# Minibinder mutations against 3-oxoacyl-[acyl-carrier-protein] reductase

The target was 3-oxoacyl-[acyl-carrier-protein] reductase from the Terrabacteria group.

Target sequence: MRKQEYGKIVNISSTSSWGNMGQANYSAAKTGVIGLTRTLAKENGAKNITVNAIAPGQIDTDMTRNIPENIKMMGIMLTPAGRMGNPSEVASVVSFLASDDSSFVNGECISVSGGFLMP

Starting minibinder: MTLKEVLELLKKAALALSKSASGSSGSSSSGFVIINIFDDDDDSDVSRLAIKRSGNLITVVIYFKDGRKKELDRLRSKAVEFFAKYL

A model of the two together, with the target as the first chain:
């Protein structure tokens, strides 16, 4: 009789770089999380453990109240969806990556950004 | 991340883990969800959420950036589903 075990690891990158961190710091943090995610996915080569990442775009939170309005508007203008995302929209992707529905998704990074693109 | 965002992530992950156990297949299974938060947001100071399932019980541990941790009460899967429904 085989014991059924599994594990899900979800790494969430920074969400607030536009106000206080600048683009370079945001890009470096995101790249680091992606690299870590891929390494962990490989090291946990045993079946039933997946490691994935989420890179949120501009999310409407109490934290975004501290971002200058012109910077906030710039982020919205660069977002094809024309709005900030809701925290629940990030949580839903976390739920997917934490569930059996994503069993073959491994070592990936999902941008939850409303189409915000980084060069 | 804000505390509100952290609580929403915790709710979703705990619910997903509790629901992965159908009645027959869940009787002998165990599993975990770990959410690492690499955000410099100082509102919550949370660095990791660890949700582990053992049988019908779900254990939640919250890790903070300063190294503190807090273990929440172990909950039956059914109670987690009920609680999540009314949050």
């Amino acid at each position: 009789m085989r014991k059924q075990e599994y594990g899900k690891i979800v790494n969430i990158s920074s969400t607030s770089s536009w106000g206080n961190m600048g683009q370079a710091n945001y890009s470096a943090a995101k790249t680091g999380v992606i690299g870590l995610t891929r390494t962990l996915a490989k090291e946990n080569g045993a079946k039933n453990i997946t490691v994935n990442a989420i890179a949120p775009g501009q999310i409407d939170t109490d934290m975004t109240r501290n971002i200058p309005e012109n910077i906030k508007m710039m982020g919205i203008m660069l977002t094809p969806a024309g709005r900030m995302g809701n925290p629940s929209e990030v949580a839903s992707v976390v739920s997917f990556l934490a569930s059996d529905d994503s069993s073959f998704v491994n070592g990936e990074c999902i941008s939850v950004s409303g189409g915000f693109l980084m060069p | 991340m804000t505390l509100k965002e952290v609580l929403e992530l915790l709710k979703k992950a705990a619910l997903a883990l509790s629901k992965s156990a159908s009645g027959s297949s869940g009787s002998s299974s165990s599993g975990f969800v770990i959410i690492n938060i690499f955000d410099d947001d100082d509102d919550s100071d949370v660095s990791r959420l660890a949700i582990k399932r053992s049988g019908n019980l779900i254990t939640v541990v919250i890790y903070f950036k300063d190294g503190r941790k807090k273990e929440l009460d172990r909950l039956r899967s059914k109670a987690v589903e009920f609680f999540a429904k009314y949050l």

All structures and binding effects were predicted rather than measured, and they may be mistaken.

## Lys12Thr

Carrying Lys12Thr, the binder was predicted to bind about as well as the starting design, which remained the running best. In the binder's first helix, Lys12 had rested against target Ala91 and Ser95. Threonine kept Ser95 and exchanged Ala91 for Val94, suggesting that neither a long side chain nor a positive charge was essential here.

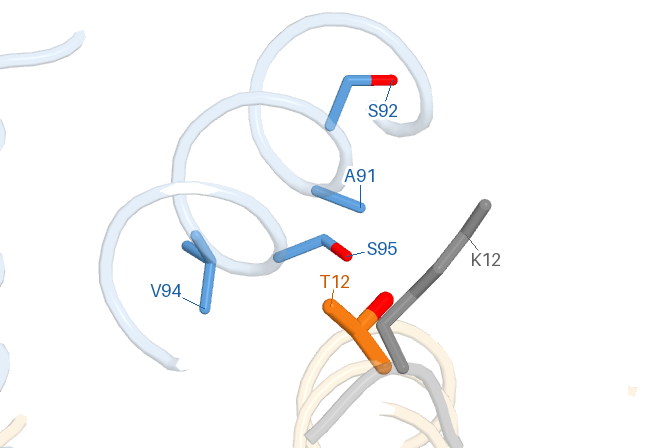
Lys12Thr beside target Ala91, Ser92, Val94 and Ser95, with the old side chain in gray, the new one in orange and target residues in blue. Each close-up shows one of several predicted models, with close polar atoms joined by dashes; the text follows the consensus of the predictions, so the two can differ.

## Ser29Asp + Ser30Thr + Asn36Val + Asp39Phe

This mutant was a worse predicted binder than the running best. In the binder's first strand, Val36 kept the backbone hydrogen bonds to target Val10 and Ile12 but lost asparagine's hydrogen bond and packing with target Asn11. Asp29 and Thr30 let go of target Gln4, and Phe39 lost a hydrogen bond to target Thr15. The binder also shifted, bringing its Glu8 near the like-charged target Asp62. The lost polar contacts may have mattered, but no single mutation could be blamed.

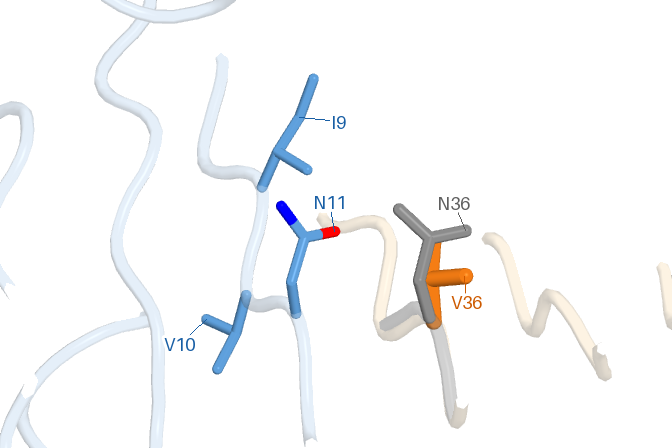
Asn36Val with target Ile9, Val10 and Asn11.

## Asn36Trp

Asn36Trp was predicted to disfavor complex formation relative to the running best. Tryptophan preserved the backbone pairing with target Val10 and Ile12 and still lay against target Asn11, but no longer hydrogen-bonded to it. A small amide, which can both donate and accept hydrogen bonds, probably suited this polar neighbor better than a bulky ring.

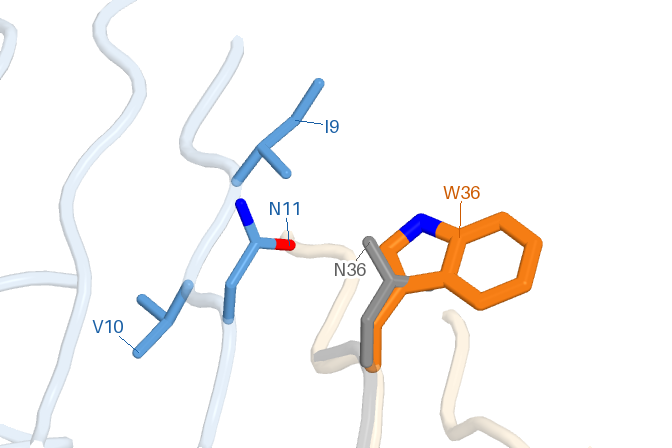
Asn36Trp with target Ile9, Val10 and Asn11.

## Asn36Ile

With Asn36Ile, the modelled interaction was far weaker than that of the running best. Isoleucine only grazed target Ile12, losing both the backbone pairing and the bond to target Asn11. The binder moved, and its helix lost contact with target Pro87 and Ser95. Like valine and tryptophan, isoleucine could not replace the amide, and the additional loss of strand pairing may explain the large penalty.

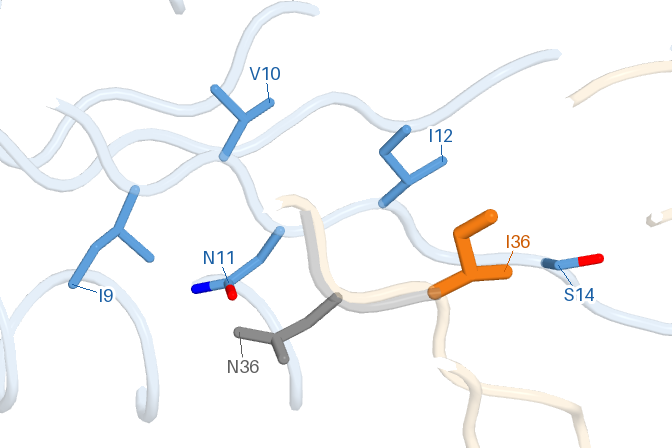
Asn36Ile with target Val10, Asn11, Ile12 and Ser14.

## Ser28Ala

The Ser28Ala mutant was predicted to be about as good a binder as the running best and was not kept. This loop serine had only brushed target Lys3, and alanine made no lasting contact, so the hydroxyl apparently contributed little.

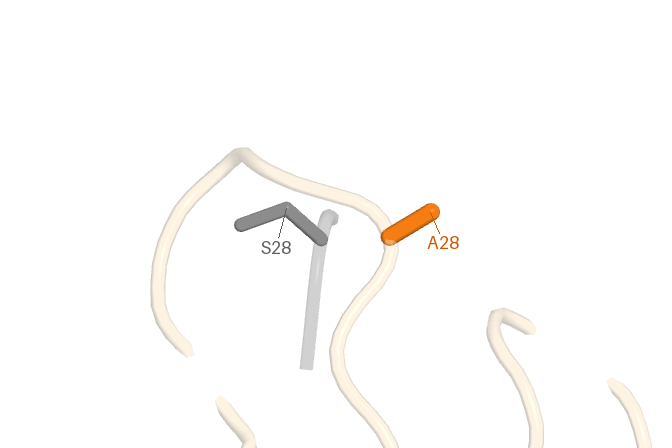
Ser28Ala, with no target residue near enough to be drawn.

## Ile34Glu + Asn36Asp + Ile37His + Phe38Leu

Together, these mutations were predicted to strongly disfavor complex formation, and the binder could not be placed reliably. In the running best, Ile34, Asn36 and Phe38 had made backbone hydrogen bonds along target Lys8, Val10 and Ile12, while Ile37 made little contact. Burying acidic side chains along this largely nonpolar strand may have been costly, although their effects were not isolated.

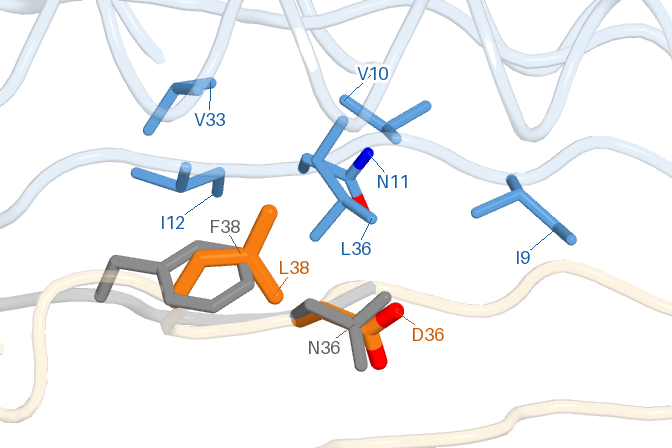
Phe38Leu and Asn36Asp with target Val10, Asn11, Ile12, Val33 and Leu36.

## Leu9Ala + Ala16Gly + Phe38Asp + Asp39Gly

Carrying these mutations, the binder formed a weaker predicted interaction than the running best. Leu9 had packed against target Ile12, Ala91 and Val94, whereas alanine scarcely reached the latter two. Gly16 lost target Ala98 and Ser99, and Gly39 lost target Ser14 and Thr15. Asp38 kept its backbone bond but lay against target Ser13 and Ser14 instead of Val33 and Leu36. Reduced hydrophobic packing was a plausible shared cause.

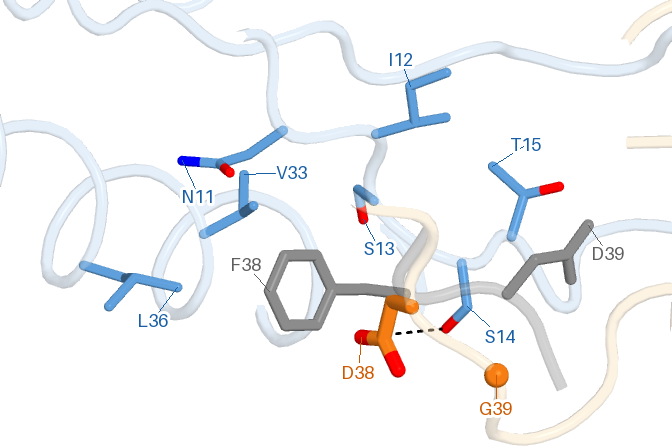
Phe38Asp and Asp39Gly with target Ser13, Ser14, Thr15, Val33 and Leu36.

## Phe38Leu

Phe38Leu gave a binder computed to be about as good as the running best, which stayed unchanged. In the loop after the first strand, leucine retained the backbone bond to target Ile12 and packing against target Val33, but gave up packing with target Asn11, Ile12 and Leu36. A smaller hydrophobic residue seemed sufficient, so this mutation alone was unlikely to explain the earlier combination that included it.

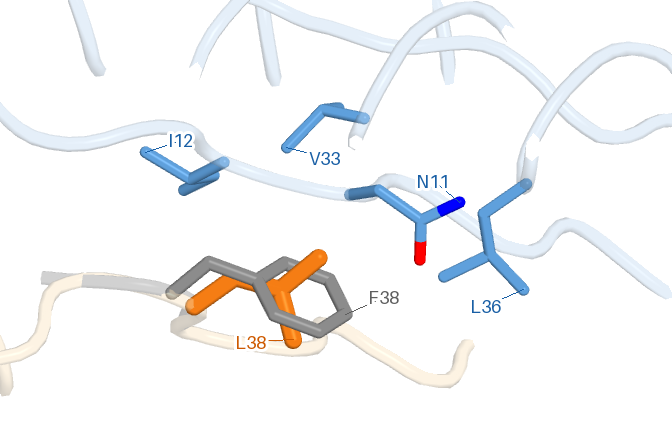
Phe38Leu with target Asn11, Ile12, Val33 and Leu36.

## Gly31Pro

Gly31Pro left predicted complex formation essentially unaffected and was not carried forward. Proline, early in the first strand, packed against target Tyr6, which glycine had hardly touched. Binder Ser20 lost its contact with the same ring, so the gain and loss may have cancelled.

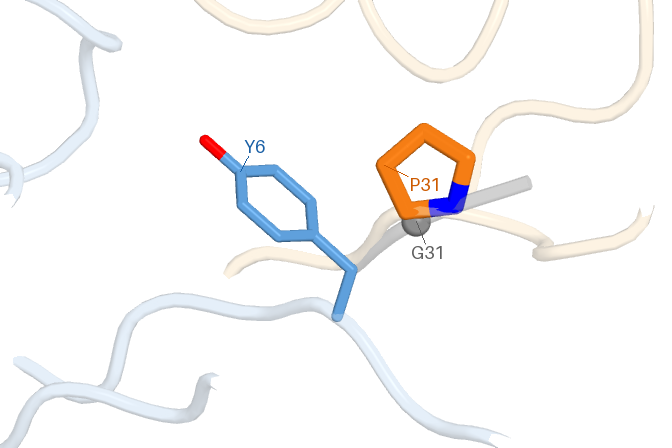
Gly31Pro with target Tyr6.

## Leu9Trp

With Leu9Trp, the predicted interaction was stronger, and this mutant became the running best. From the first helix, tryptophan kept leucine's contacts with target Ile12, Ala91 and Val94 and also reached Val90. Its large ring probably filled the hydrophobic patch between the target's strand and helix more completely. Elsewhere, binder Val33 gained contact with target Lys8, while binder Ile35 lost target Val94.

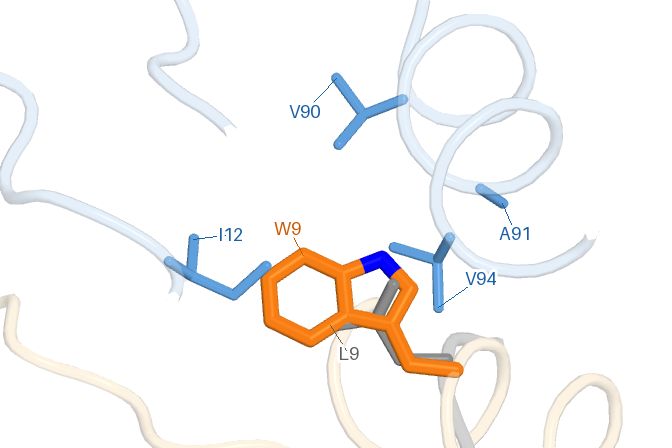
Leu9Trp with target Ile12, Val90, Ala91 and Val94.

## Met1Pro + Ala21Lys + Ser28His + Ser54Asp

This mutant was a better predicted binder than the Leu9Trp design and replaced it as the running best. Pro1 gave up methionine's contact with target Pro56, while neighboring binder Thr2 settled against target Thr61. Lys21 kept alanine's backbone hydrogen bond to target Asp100, and binder Ser22 gained a hydrogen bond to that aspartate. Binder positions 28 and 54 had no stable target contact before or after. The benefit may have come indirectly, through adjustments of the N-terminus and loop, and could not be assigned to one mutation.

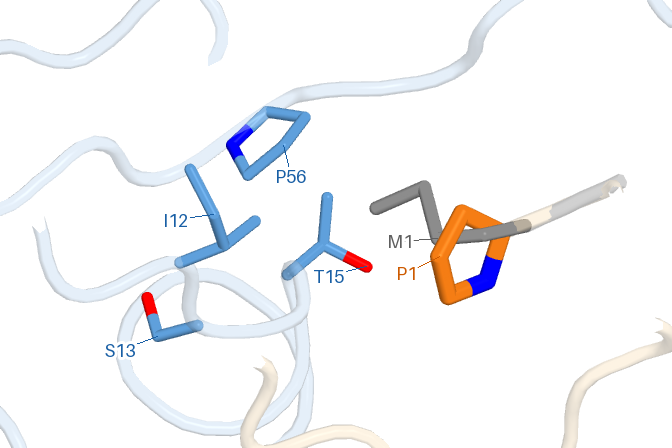
Met1Pro with target Ile12, Ser13, Thr15 and Pro56.

## Trp9Tyr + Ala16Glu + Ser22Ala + Asp42Asn

This combination was predicted to strongly disfavor complex formation compared with the running best. The binder shifted, and Tyr9 lay against target Pro56, Ile59, Pro87 and Val90, away from Ile12, Ala91 and Val94. Glu16 lost alanine's packing with target Ala98 and Ser99, perhaps because a long acidic side chain fitted poorly there. Ala22 and the unchanged binder Ser20 both lost hydrogen bonds to target Asp100. Binder position 42 had little contact to lose.

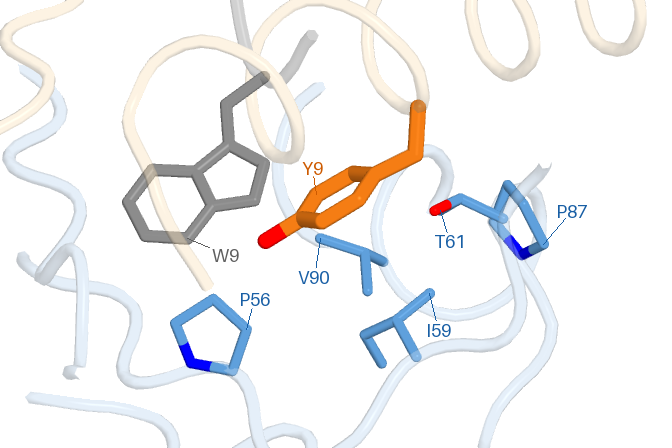
Trp9Tyr with target Pro56, Ile59, Pro87 and Val90, the old binder laid onto the new pose.

## Ser25Lys + Ser30Tyr + Ile34Phe + Asp39His

Carrying these mutations, the binder had a far weaker computed interaction than the running best and no dependable position on the target. Ser25 and Ser30 had only skimmed target Gln4, Asp39 had rested against target Ser14, and Ile34 had paired with target Lys8 and Val10. Bulkier side chains may have disturbed the strand pairing, but there were no reliable new contacts to confirm this.

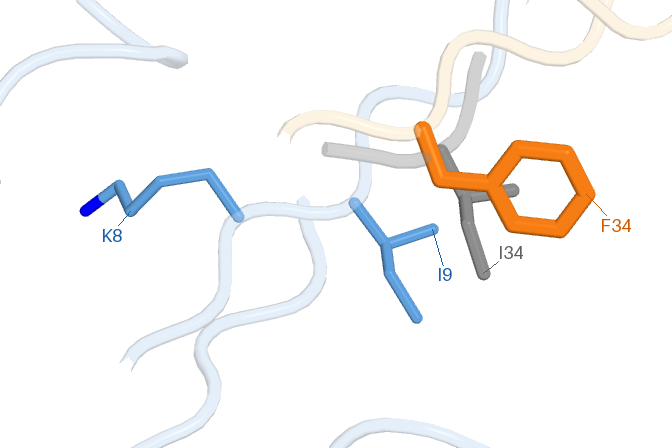
Ile34Phe with target Lys8 and Ile9.

## Lys12Glu

The Lys12Glu mutant was predicted to be a far worse binder than the running best. Position 12 left target Ala91 and Ser95 and, in a shifted pose, sat near the like-charged target Asp62. Binder Trp9 lost target Val90, and binder Ala16 and Leu17 moved onto target Ser88 and Ala91. Since threonine had been tolerated in the starting design, adding a negative charge probably mattered more than removing the positive one.

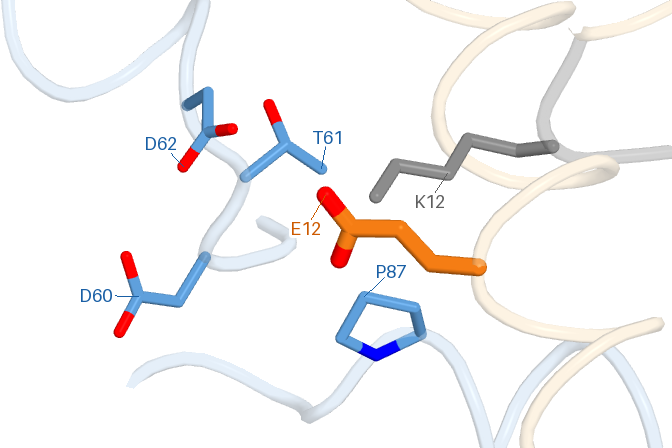
Lys12Glu with target Asp60, Thr61, Asp62 and Pro87, the old binder laid onto the new pose.

## Trp9Thr + Gly23Val + Phe32Tyr + Ile34Phe

These mutations were computed to make complex formation much less favorable than for the running best, and no trustworthy pose emerged. Threonine was probably too small for the patch that Trp9 had covered. Phe32, in the first strand, had nestled against target Tyr6, Gly7, Ile9 and Ile49, a mostly nonpolar site that might not accommodate tyrosine's hydroxyl. Ile34Phe again altered the paired strand, while Gly23 had made only glancing contacts. Their separate effects remained unknown.

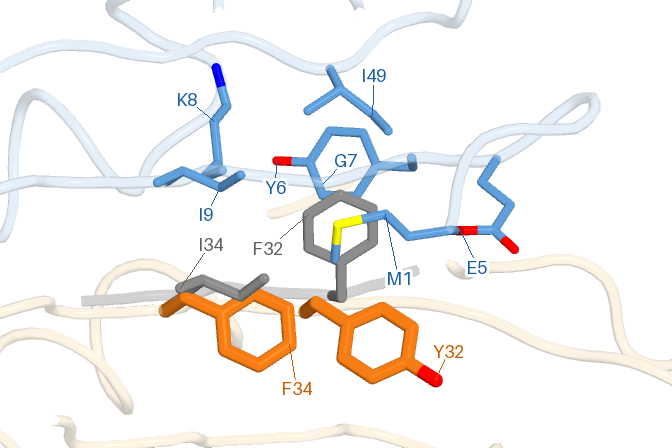
Phe32Tyr and Ile34Phe with target Tyr6, Gly7, Lys8, Ile9 and Ile49.

## Ser20Met + Lys21His + Phe32Ser + Ile35Trp

With this set, the predicted interaction was far weaker than that of the running best, and the binding geometry was unresolved. Methionine lacked the hydroxyl of Ser20, which had hydrogen-bonded to target Tyr6 and Asp100, whereas Lys21 had bonded to Asp100 through the backbone. Phe32Ser removed the ring beside target Ile9 and Ile49, and Ile35Trp added bulk near target Ile12. Lost bonds, lost packing or crowding could each have contributed.

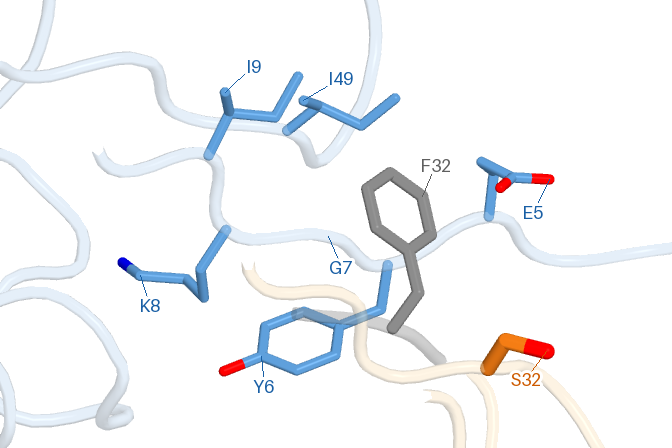
Phe32Ser with target Tyr6, Gly7, Ile9 and Ile49, the mutant laid onto the earlier design's pose.

## Lys12Arg + Ala13Leu + Leu17Phe + Phe32Leu

This mutant was modelled as a far worse binder than the running best. Arg12 hydrogen-bonded to target Ser92 and Leu13 reached target Ser95, but Phe17 lost target Tyr6. Binder Trp9 and Ala16 also lost target Val90 and Ala98, respectively, suggesting that the bulkier helix sat less snugly. Leu32 kept its backbone bonds to target Tyr6 and Lys8 but none of phenylalanine's packing.

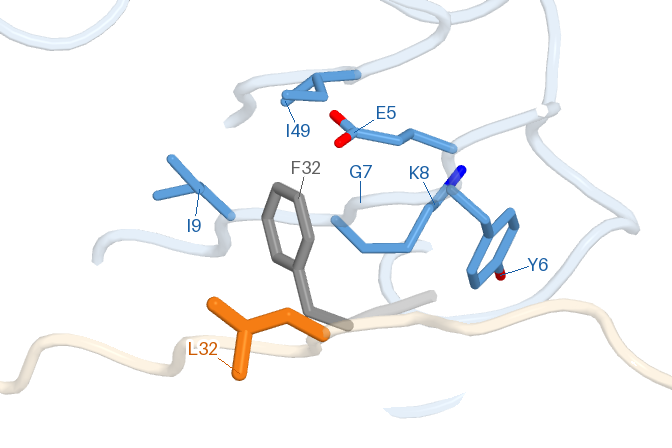
Phe32Leu with target Tyr6, Gly7, Lys8, Ile9 and Ile49.

## Leu17Phe + Ser22Thr + Phe32Ile + Val33Ile

This combination was predicted to disfavor complex formation, leaving the running best in place. Phe17 stayed against target Tyr6 this time, and Ile33 kept valine's contacts with target Lys8 and Ala98. Thr22 lost target Tyr6 and Asp100, and binder Ser20 also let go of Tyr6. Ile32, like leucine, retained only backbone pairing, suggesting that aliphatic side chains could not stand in for the ring, although position 32 was never changed alone.

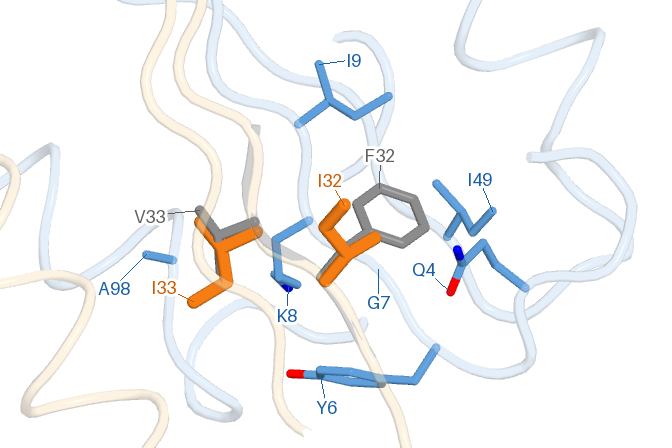
Phe32Ile and Val33Ile with target Tyr6, Lys8, Ile9, Ile49 and Ala98.

## Final design and what the target wanted

The overall best design carried Met1Pro + Leu9Trp + Ala21Lys + Ser28His + Ser54Asp. It was predicted to bind far better than the starting design, with a confidently modelled interface.

Final sequence: PTLKEVLEWLKKAALALSKSKSGSSGSHSSGFVIINIFDDDDDSDVSRLAIKRDGNLITVVIYFKDGRKKELDRLRSKAVEFFAKYL

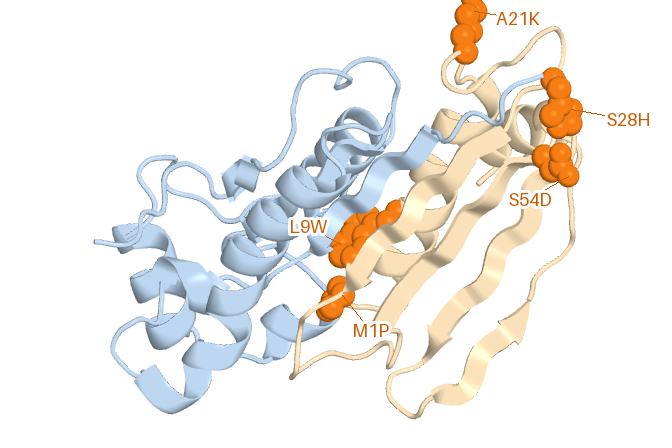
The final complex, with the target in pale blue, the binder in pale orange and side chains that differ from the start as orange spheres.

The predictions favored a binder strand paired with the target backbone from Tyr6 to Ile12, through binder positions 32, 34, 36 and 38. Position 36 did best with asparagine, whose amide suited target Asn11. Position 38 accepted either phenylalanine or leucine against target Val33. Phe32, covering target Ile9 and Ile49, and Ile34 also appeared worth keeping, although that evidence came only from combined mutations.

On the binder's helix, the predictions favored a large hydrophobic tryptophan at position 9, against target Ile12, Val90, Ala91 and Val94, and either lysine or threonine at position 12. Less directly, they supported a small Ala16 beside target Ala98, and loop serines at positions 20 and 22 hydrogen-bonding to target Asp100.

The clearest things to avoid were glutamate at binder position 12 and hydrophobic replacements for Asn36. Combinations that replaced Phe32, placed acids along the paired strand or enlarged Ile34 were also predicted to weaken binding.